Changing an antibody against Cas2, one side chain at a time

The starting design was an antibody Fv that lay across a largely helical face of the CRISPR-associated endoribonuclease Cas2. All structures and effects described here were computed from predicted models of the interface, and none was measured.

Target: MKNMRCIYVVYDIQDDGLRSNLANILLFYGLHRVQYSVFNGLISMEDKYNLLREINSLSIGKEDKIHIFDLCKNCMSNAIMIGKIDEGKEHIIF

Starting design: VH: EVQLVESGGGLVQPGGSLRLSCAASGFTISRSGIHWVRQAPGKGLEWVGLIFIRNGETIYDPKFQDRATISADNSKNTAYLQMNSLRAEDTAVYYCARQVTFYRFYWGQGTLVTVSS VL: DIQMTQSPSSLSASVGDRVTITCRASRDIGKYLNWYQQKPGKAPKVLIYYANKLEEGVPSRFSGSGSGTDYTLTISSLQPEDFATYYCLQFNDMPYTFGQGTKVEIK

Folding the sequences together gives this model.
């Protein structure tokens, strides 16, 4: 396994176009949607750097928020997920 | 030397199927988005769908969703488009396009599919 | 689906003319728009990405501008090799959609 990181991206974006575009960027970099405004997945350090550059280039509104959590494998193994589990392979692999 | 080469085109009867290949050389597709776009003779460009190979996510234009399947095989550095229930209006040149960064797309040369009885 | 309205559908111009082609999106697409050139029998080739960024190797007479719903491709001094059909692509919302194309004929 390459030097992969598990990340969560959590956002609150008011503009519909910007929100849709952020979701597509996250999918391109290999993340899966786990809630309406929450994505997670495994990402290489190079891809994480490029993703952060893309996100930093967005013109977010005054009330918008994007939080990115970089989690270690032990931290992810302790995560508790309740409800429907996405069939995405990444959240099972932790 | 970076290339995308589509193959698998040709003459197909109505109701038949096609399976197109998009073989990459000079780069690995594992970090790419691979799009399929078609162009009927004398017409404009039409997006069929994509695969984001990093996570295997596939997304289609709804009008193809029920009969198109896009996949990839990293070991062969190749992406595929399968389409079933072909009609005359599916006659087109089919292109694959590599999404290298989120913004930049590079195209193959296309392969012609003719649907005719 | 986002509708992309490209205008004009065709135009004729002389070598040296300034040519302007527009794409209008049915909703804000946040500059997630590329411009492509396609010559007869050839695959499309990217000219401009992210609304206004010039692709490497593309002549500087090509430029893009716009934001929100309105986008423009400009050819500052038309050359004989610029005879082609031009397309915009929005990639903000899926399904991704192209403008219907602008055929540029050189008189």
């Amino acid at each position: 396994m390459k030097n992969m990181r598990c990340i969560y991206v959590v956002y609150d974006i008011q503009d519909d176009g910007l929100r849709s575009n952020l979701a597509n960027i996250l999918l391109f970099y290999g993340l899966h949607r786990v809630q309406y405004s929450v994505f997670n997945g495994l990402i290489s350090m190079e891809d994480k750097y490029n993703l952060l550059r893309e996100i930093n280039s967005l013109s977010i509104g005054k009330e918008d928020k994007i939080h990115i959590f970089d989690l270690c494998k032990n931290c992810m193994s302790n995560a508790i997920m309740i409800g429907k589990i996405d069939e995405g392979k990444e959240h099972i692999i932790f | 030397e970076v290339q995308l080469v589509e193959s698998g085109g040709g003459l197909v009867q109505p109701g038949g199927s096609l399976r197109l290949s998009c073989a990459a050389s000079g780069f690995t597709i594992s970090r790419s988005g691979i799009h399929w776009v078609r162009q009927a003779p004398g017409k404009g460009l039409e997006w069929v769908g994509l695969i984001f190979i990093r996570n295997g996510e596939t997304i289609y234009d709804p009008k193809f969703q029920d009969r198109a399947t896009i996949s990839a095989d990293n070991s062969k550095n190749t992406a595929y488009l399968q389409m079933n229930s072909l009609r005359a209006e599916d006659t087109a040149v089919y292109y694959c396009a590599r999404q290298v960064t989120f913004y930049r797309f590079y195209w193959g040369q296309g392969t012609l599919v003719t649907v005719s009885s | 689906d986002i509708q992309m309205t490209q205008s004009p559908s065709s135009l004729s111009a002389s070598v040296g003319d300034r040519v302007t082609i527009t794409c209008r999106a049915s909703r804000d697409i946040g500059k997630y728009l590329n411009w492509y050139q396609q010559k007869p029998g050839k695959a499309p080739k990217v000219l401009i990405y992210y609304a206004n960024k010039l692709e490497e190797g593309v002549p500087s007479r090509f430029s893009g501008s716009g934001s929100g719903t309105d986008y423009t491709l400009t050819i500052s001094s038309l050359q004989p090799e610029d005879f082609a059909t031009y397309y915009c692509l929005q990639f903000n919302d899926m399904p991704y959609t192209f403008g219907q194309g602008t055929k540029v004929e050189i008189k």

Antibody residues are marked HC (heavy chain, VH) or LC (light chain, VL) and numbered sequentially along each chain, not by an antibody scheme. Unmarked residues belong to Cas2.

HC Phe52, HC Gln99 and HC Phe102 gathered around the target's Phe28. HC Arg54 and HC Asn55 hydrogen-bonded to the backbone around it, while HC Arg31 and HC Arg54 formed salt bridges with the acidic patch at Glu46 and Asp47. HC Tyr103 reached Glu54, and the light chain met the helical stretch from Gly17 to Asn24. Each mutant was built on, and compared with, the best design so far, called the incumbent.

The first change was LC N92F, in CDR-L3, where the asparagine hydrogen-bonded to the backbone of Gly17 and through its own backbone to Asn24. The mutant was predicted to outperform the starting design by far and became the incumbent. The ring lay against Gly17, Leu18 and Asn21, and the backbone bond moved to Asn21. Glycine leaves a helix surface open, which probably suited a flat hydrophobic ring. Nearby, LC Arg27 gained a salt bridge to Asp15 and LC Asp28 no longer crowded that like charge, although LC Asp93 lost a hydrogen bond to Ser20.

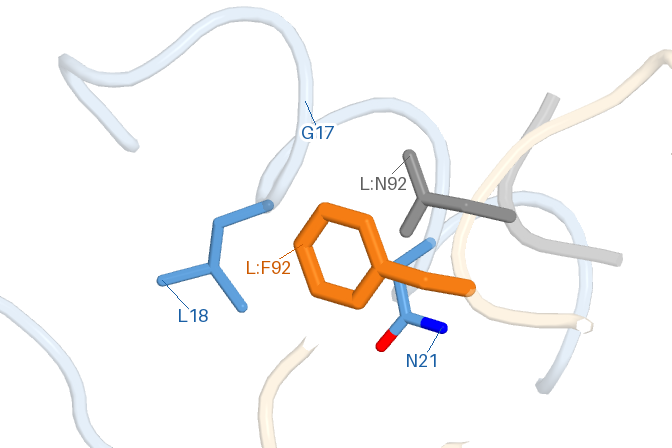
LC N92F beside Gly17, Leu18 and Asn21, with the old side chain gray, the new one orange and target residues blue. Only one of the repeated predictions is pictured each time, with dashes for its possible hydrogen bonds; the description keeps to bonds found in a majority of the models.

LC M94I replaced a CDR-L3 methionine that rested against Asn24. The modelled grip on the target stayed about as it was, and methionine was kept. Isoleucine only grazed Asn24, while LC Asp93 regained its bond to Ser20. Either the methionine contact was worth little or the two effects cancelled.

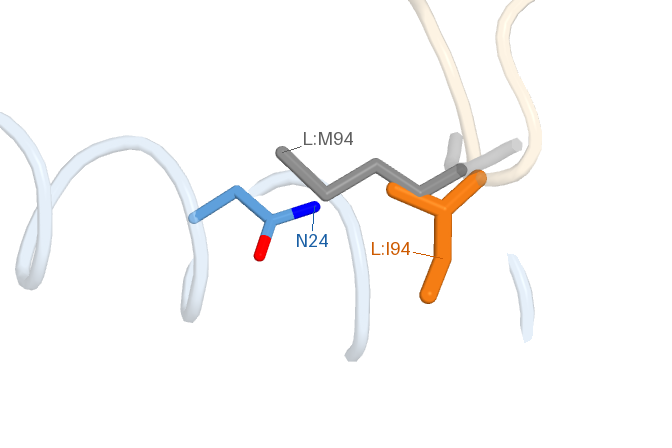
LC M94I with the target's Asn24.

HC F52Y added a hydroxyl to the CDR-H2 ring that covered Leu27 and Phe28. This mutant was predicted to be about as good a binder as the incumbent and was not adopted. Tyrosine covered the same residues, though HC Arg54 lost its packing against Phe28. The hydroxyl found no partner on the target and apparently added nothing.

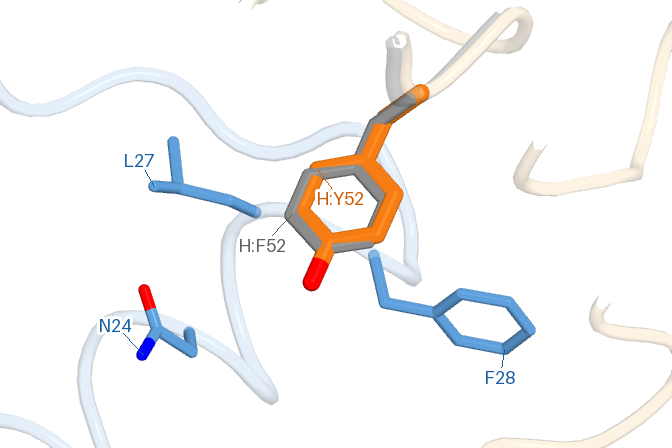
HC F52Y with Asn24, Leu27 and Phe28.

HC F102M altered the CDR-H3 residue that touched Asn24, Ile25 and Phe28. By the prediction, the mutant plausibly bound worse, so phenylalanine stayed. Methionine kept Ile25 and Phe28 and reached Glu54, but let go of Asn24. A flexible chain probably filled this space less well than a broad ring, and a hydrogen bond from HC Tyr103 to Glu54 did not compensate.

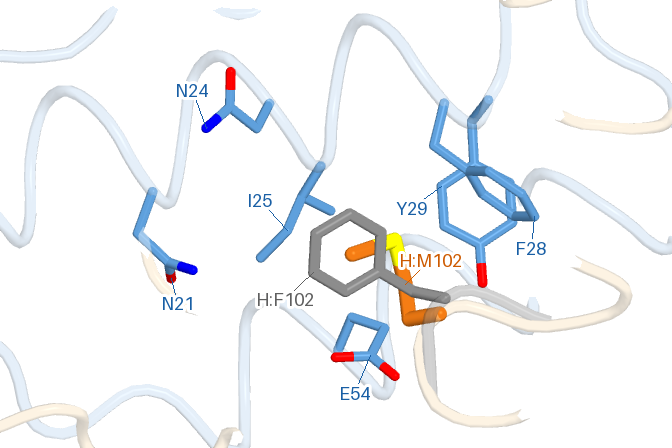
HC F102M among Asn24, Ile25, Phe28 and Glu54.

LC F92L exchanged the ring lying on Gly17, Leu18 and Asn21 for a branched aliphatic side chain. Applied to the incumbent, it strongly disfavored predicted binding and was dropped. Leucine still met Gly17 and Asn21, but the Leu18 contact and the backbone bond to Asn21 disappeared. With both asparagine and leucine well behind phenylalanine, the site seemed to reward the ring's size and shape beyond mere hydrophobicity.

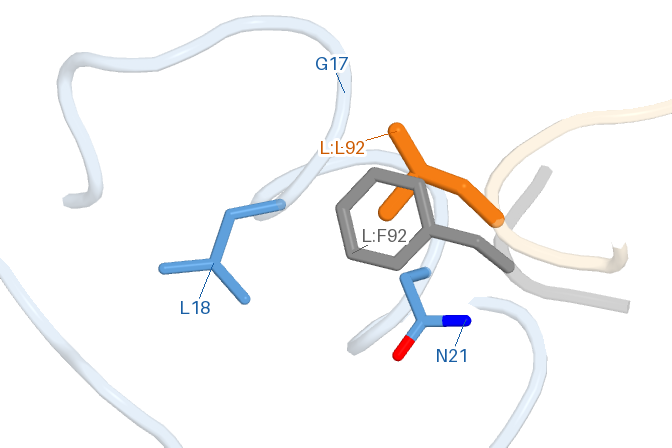
LC F92L beside Gly17, Leu18 and Asn21.

HC V100F enlarged a CDR-H3 residue that only brushed Phe28. In the computation, the mutant roughly matched the incumbent, which was retained. The ring came no more into contact than valine had, so the extra bulk presumably never reached the interface.

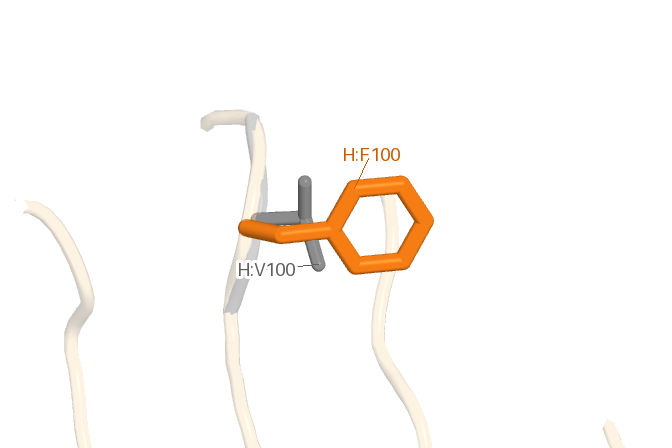
HC V100F, with no target residue close enough to be drawn.

HC F102Y put a hydroxyl on the ring that met Asn24, Ile25 and Phe28. The predicted hold on Cas2 was essentially unchanged, and phenylalanine remained. Tyrosine preserved the same contacts. Set beside methionine, this suggested that an aromatic ring was the useful feature and that a hydroxyl was merely tolerated.

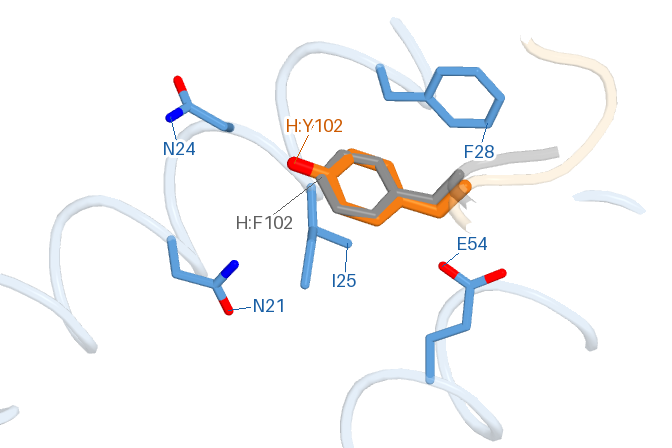
HC F102Y among Asn24, Ile25 and Phe28.

HC Y103R changed a CDR-H3 tyrosine that, in the incumbent, leaned against Glu54. The mutant was predicted to be a better binder and became the new incumbent, carrying LC N92F with it. Arginine kept that packing, formed a salt bridge with Glu54 and hydrogen-bonded to Ser57. HC Phe102 and LC Tyr32 also came into contact with Glu54, the latter with a hydrogen bond. A long, positive side chain likely complemented the carboxylate and helped its neighbors settle around it.

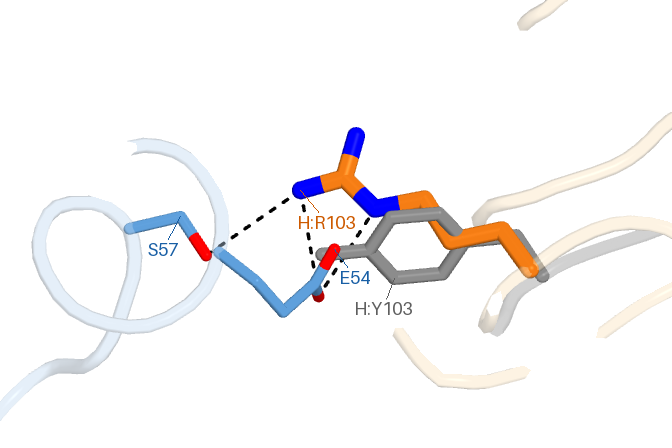
HC Y103R with Glu54 and Ser57.

HC I59A trimmed a CDR-H2 residue that made only glancing contact with Asn24 and Leu27. The modelled mutant plausibly bound about the same and was not carried forward. Alanine had no lasting contact with the target, which implied that isoleucine had contributed little.

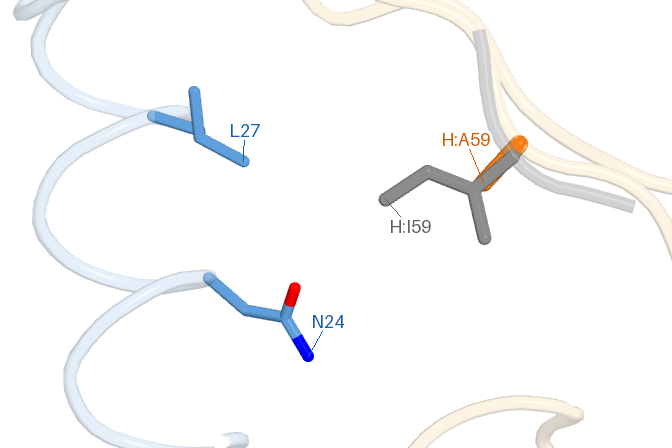
HC I59A with Asn24 and Leu27.

HC R31H replaced the CDR-H1 arginine that formed salt bridges with Glu46 and Asp47. The change was about neutral for predicted binding, and arginine was kept. Histidine lost the bridges and only skimmed Phe28. Exposed charge pairs compete with water, which may be why these, unlike the more closely surrounded pair at Glu54, seemed to count for little.

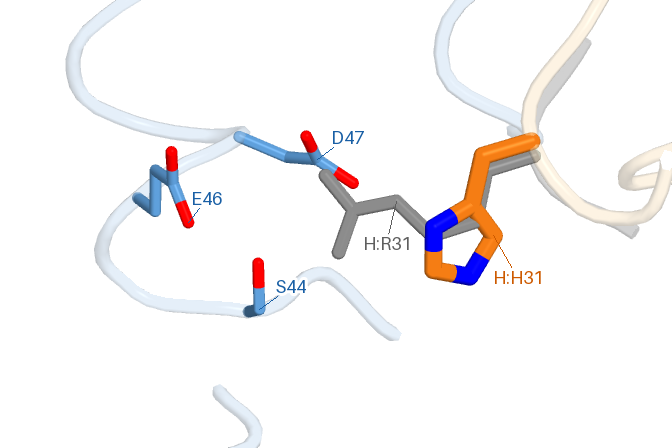
HC R31H with Ser44, Glu46 and Asp47.

HC F102L replaced the ring that now touched Asn24, Ile25, Phe28 and Glu54. The mutant was predicted to underperform the incumbent by a wide margin and was discarded. Like methionine, leucine lost Asn24 while keeping the rest. HC Arg103 and LC Tyr32 also stopped packing against Glu54. Both nonaromatic replacements had fallen short, suggesting that a ring spanned this site better and might also support its neighbors.

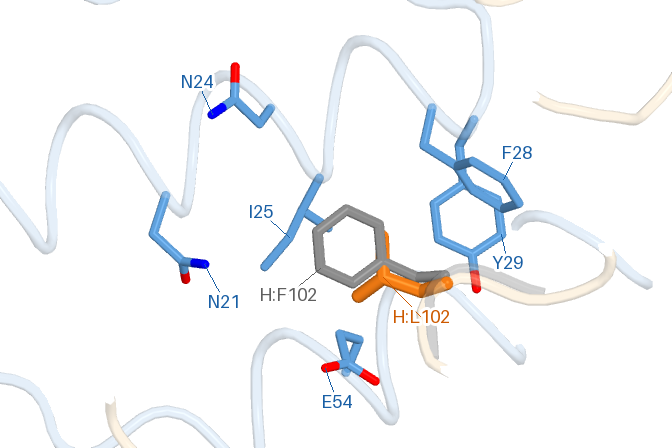
HC F102L among Asn24, Ile25, Phe28 and Glu54.

LC D93E lengthened an acidic CDR-L3 residue that lay in loose contact with Gly17, Ser20 and Asn24. The computed grip was much as before, so aspartate stayed. Glutamate remained at the fringe of Gly17 and Ser20. LC Arg27 lost its salt bridge to Asp15, another charge pair that appeared dispensable.

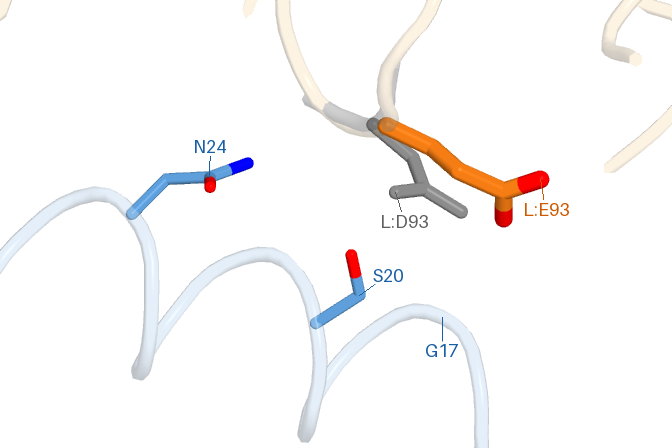
LC D93E with Gly17, Ser20 and Asn24.

HC Q99E placed a negative charge on the CDR-H3 residue that sat against Phe28, with little difference in shape. This mutant was predicted to be a far worse binder than the incumbent and was set aside. Glutamate still touched Phe28, but the surrounding interface shifted. HC Phe102 left Asn24, HC Asn55 left Gly30 and HC Arg31 lost Glu46, while new contacts appeared at Asn50 and Ser57. The likely cost was shielding a carboxylate from water beside an aromatic ring, on a face that already carried acidic residues.

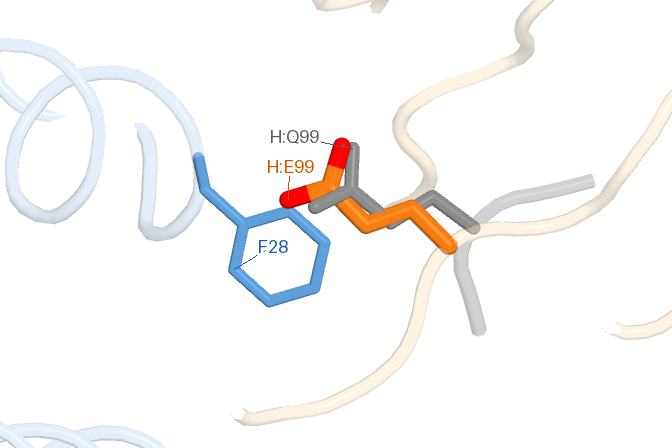
HC Q99E beside Phe28.

LC Y96I changed a CDR-L3 tyrosine that had no consistent contact with the target. The mutant came out level with the incumbent in the prediction and was not kept. Isoleucine made no lasting contact either, yet HC Phe102 left Asn24, Ile25 and Phe28 for Arg53, and HC Thr101 met Tyr29 and Asn50. The contacts did not explain why such a shift cost nothing, a reason for caution about the exact placement of CDR-H3.

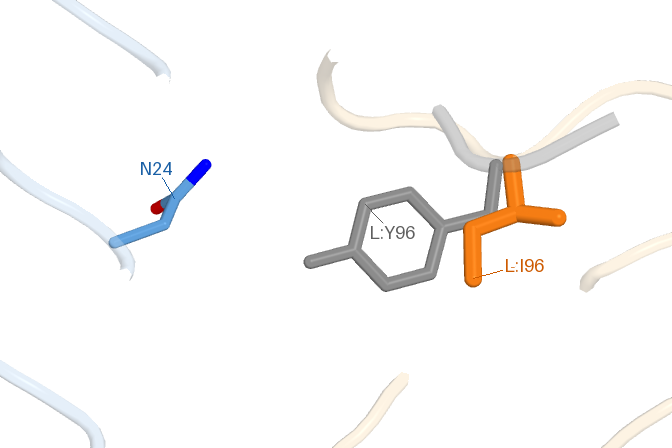
LC Y96I with the target's Asn24.

HC F52L put an aliphatic side chain in place of the ring on Leu27 and Phe28. By the model, it plausibly bound far worse, and phenylalanine was retained. Leucine touched the same residues, but HC Asn55 lost Gly30 and HC Glu57 lost Leu27. Since tyrosine had been tolerated, a ring probably both covered this patch more fully and braced the rest of CDR-H2.

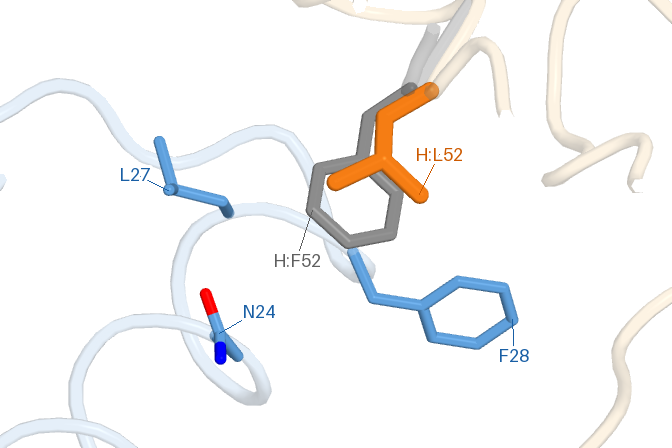
HC F52L with Asn24, Leu27 and Phe28.

HC I59F enlarged the isoleucine at the margin of Asn24 and Leu27. The change had little effect on predicted binding and was not adopted. The ring did settle against Leu27, but with alanine, isoleucine and phenylalanine all faring alike, this position seemed largely indifferent to size.

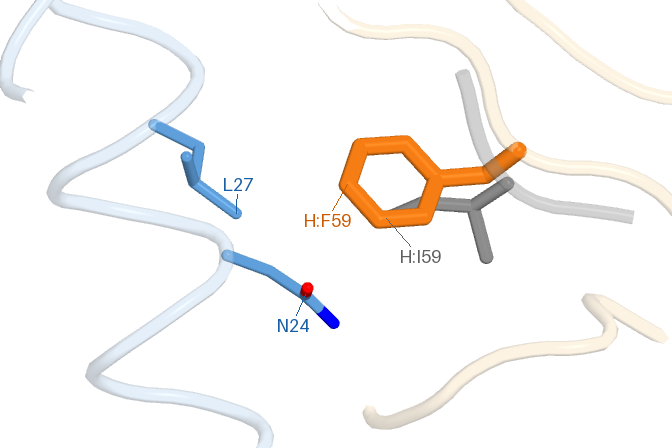
HC I59F with Asn24 and Leu27.

The best design overall was LC N92F + HC Y103R. It was predicted to bind far better than the starting design, and its interface was modelled with confidence.

Final design: VH: EVQLVESGGGLVQPGGSLRLSCAASGFTISRSGIHWVRQAPGKGLEWVGLIFIRNGETIYDPKFQDRATISADNSKNTAYLQMNSLRAEDTAVYYCARQVTFRRFYWGQGTLVTVSS VL: DIQMTQSPSSLSASVGDRVTITCRASRDIGKYLNWYQQKPGKAPKVLIYYANKLEEGVPSRFSGSGSGTDYTLTISSLQPEDFATYYCLQFFDMPYTFGQGTKVEIK

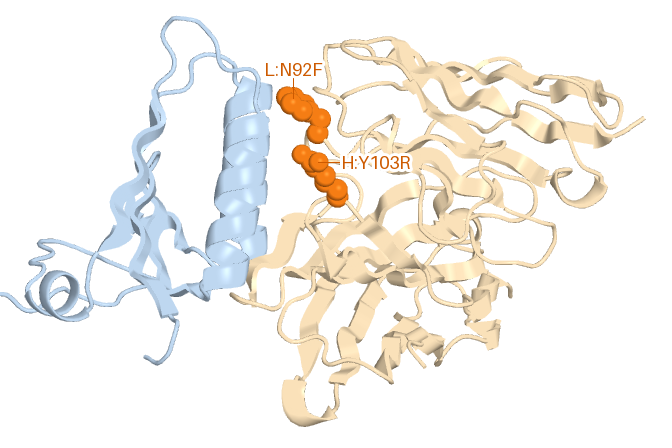
The whole final complex, with Cas2 pale blue, the antibody pale orange and the side chains changed from the start as orange spheres.

For this face of Cas2, the predictions favored aromatic rings at LC 92 over Gly17, Leu18 and Asn21, at HC 52 over Leu27 and Phe28, and at HC 102 among Asn24, Ile25 and Phe28. Phenylalanine served at each, and tyrosine did about as well at the heavy-chain sites. They also favored arginine at HC 103, facing Glu54 and Ser57, and neutral glutamine at HC 99 beside Phe28. The backbone hydrogen bonds from HC Arg54 and HC Asn55 persisted in the final design, though those positions were never varied.

The changes to avoid, by the same predictions, were leucine at any of the ring positions, methionine at HC 102 and a negative charge at HC 99. The replacements tried at HC 31, 59 and 100 and LC 93, 94 and 96 made little difference. What the models rewarded was broad rings fitted to the helical surface and a positive charge well placed at Glu54.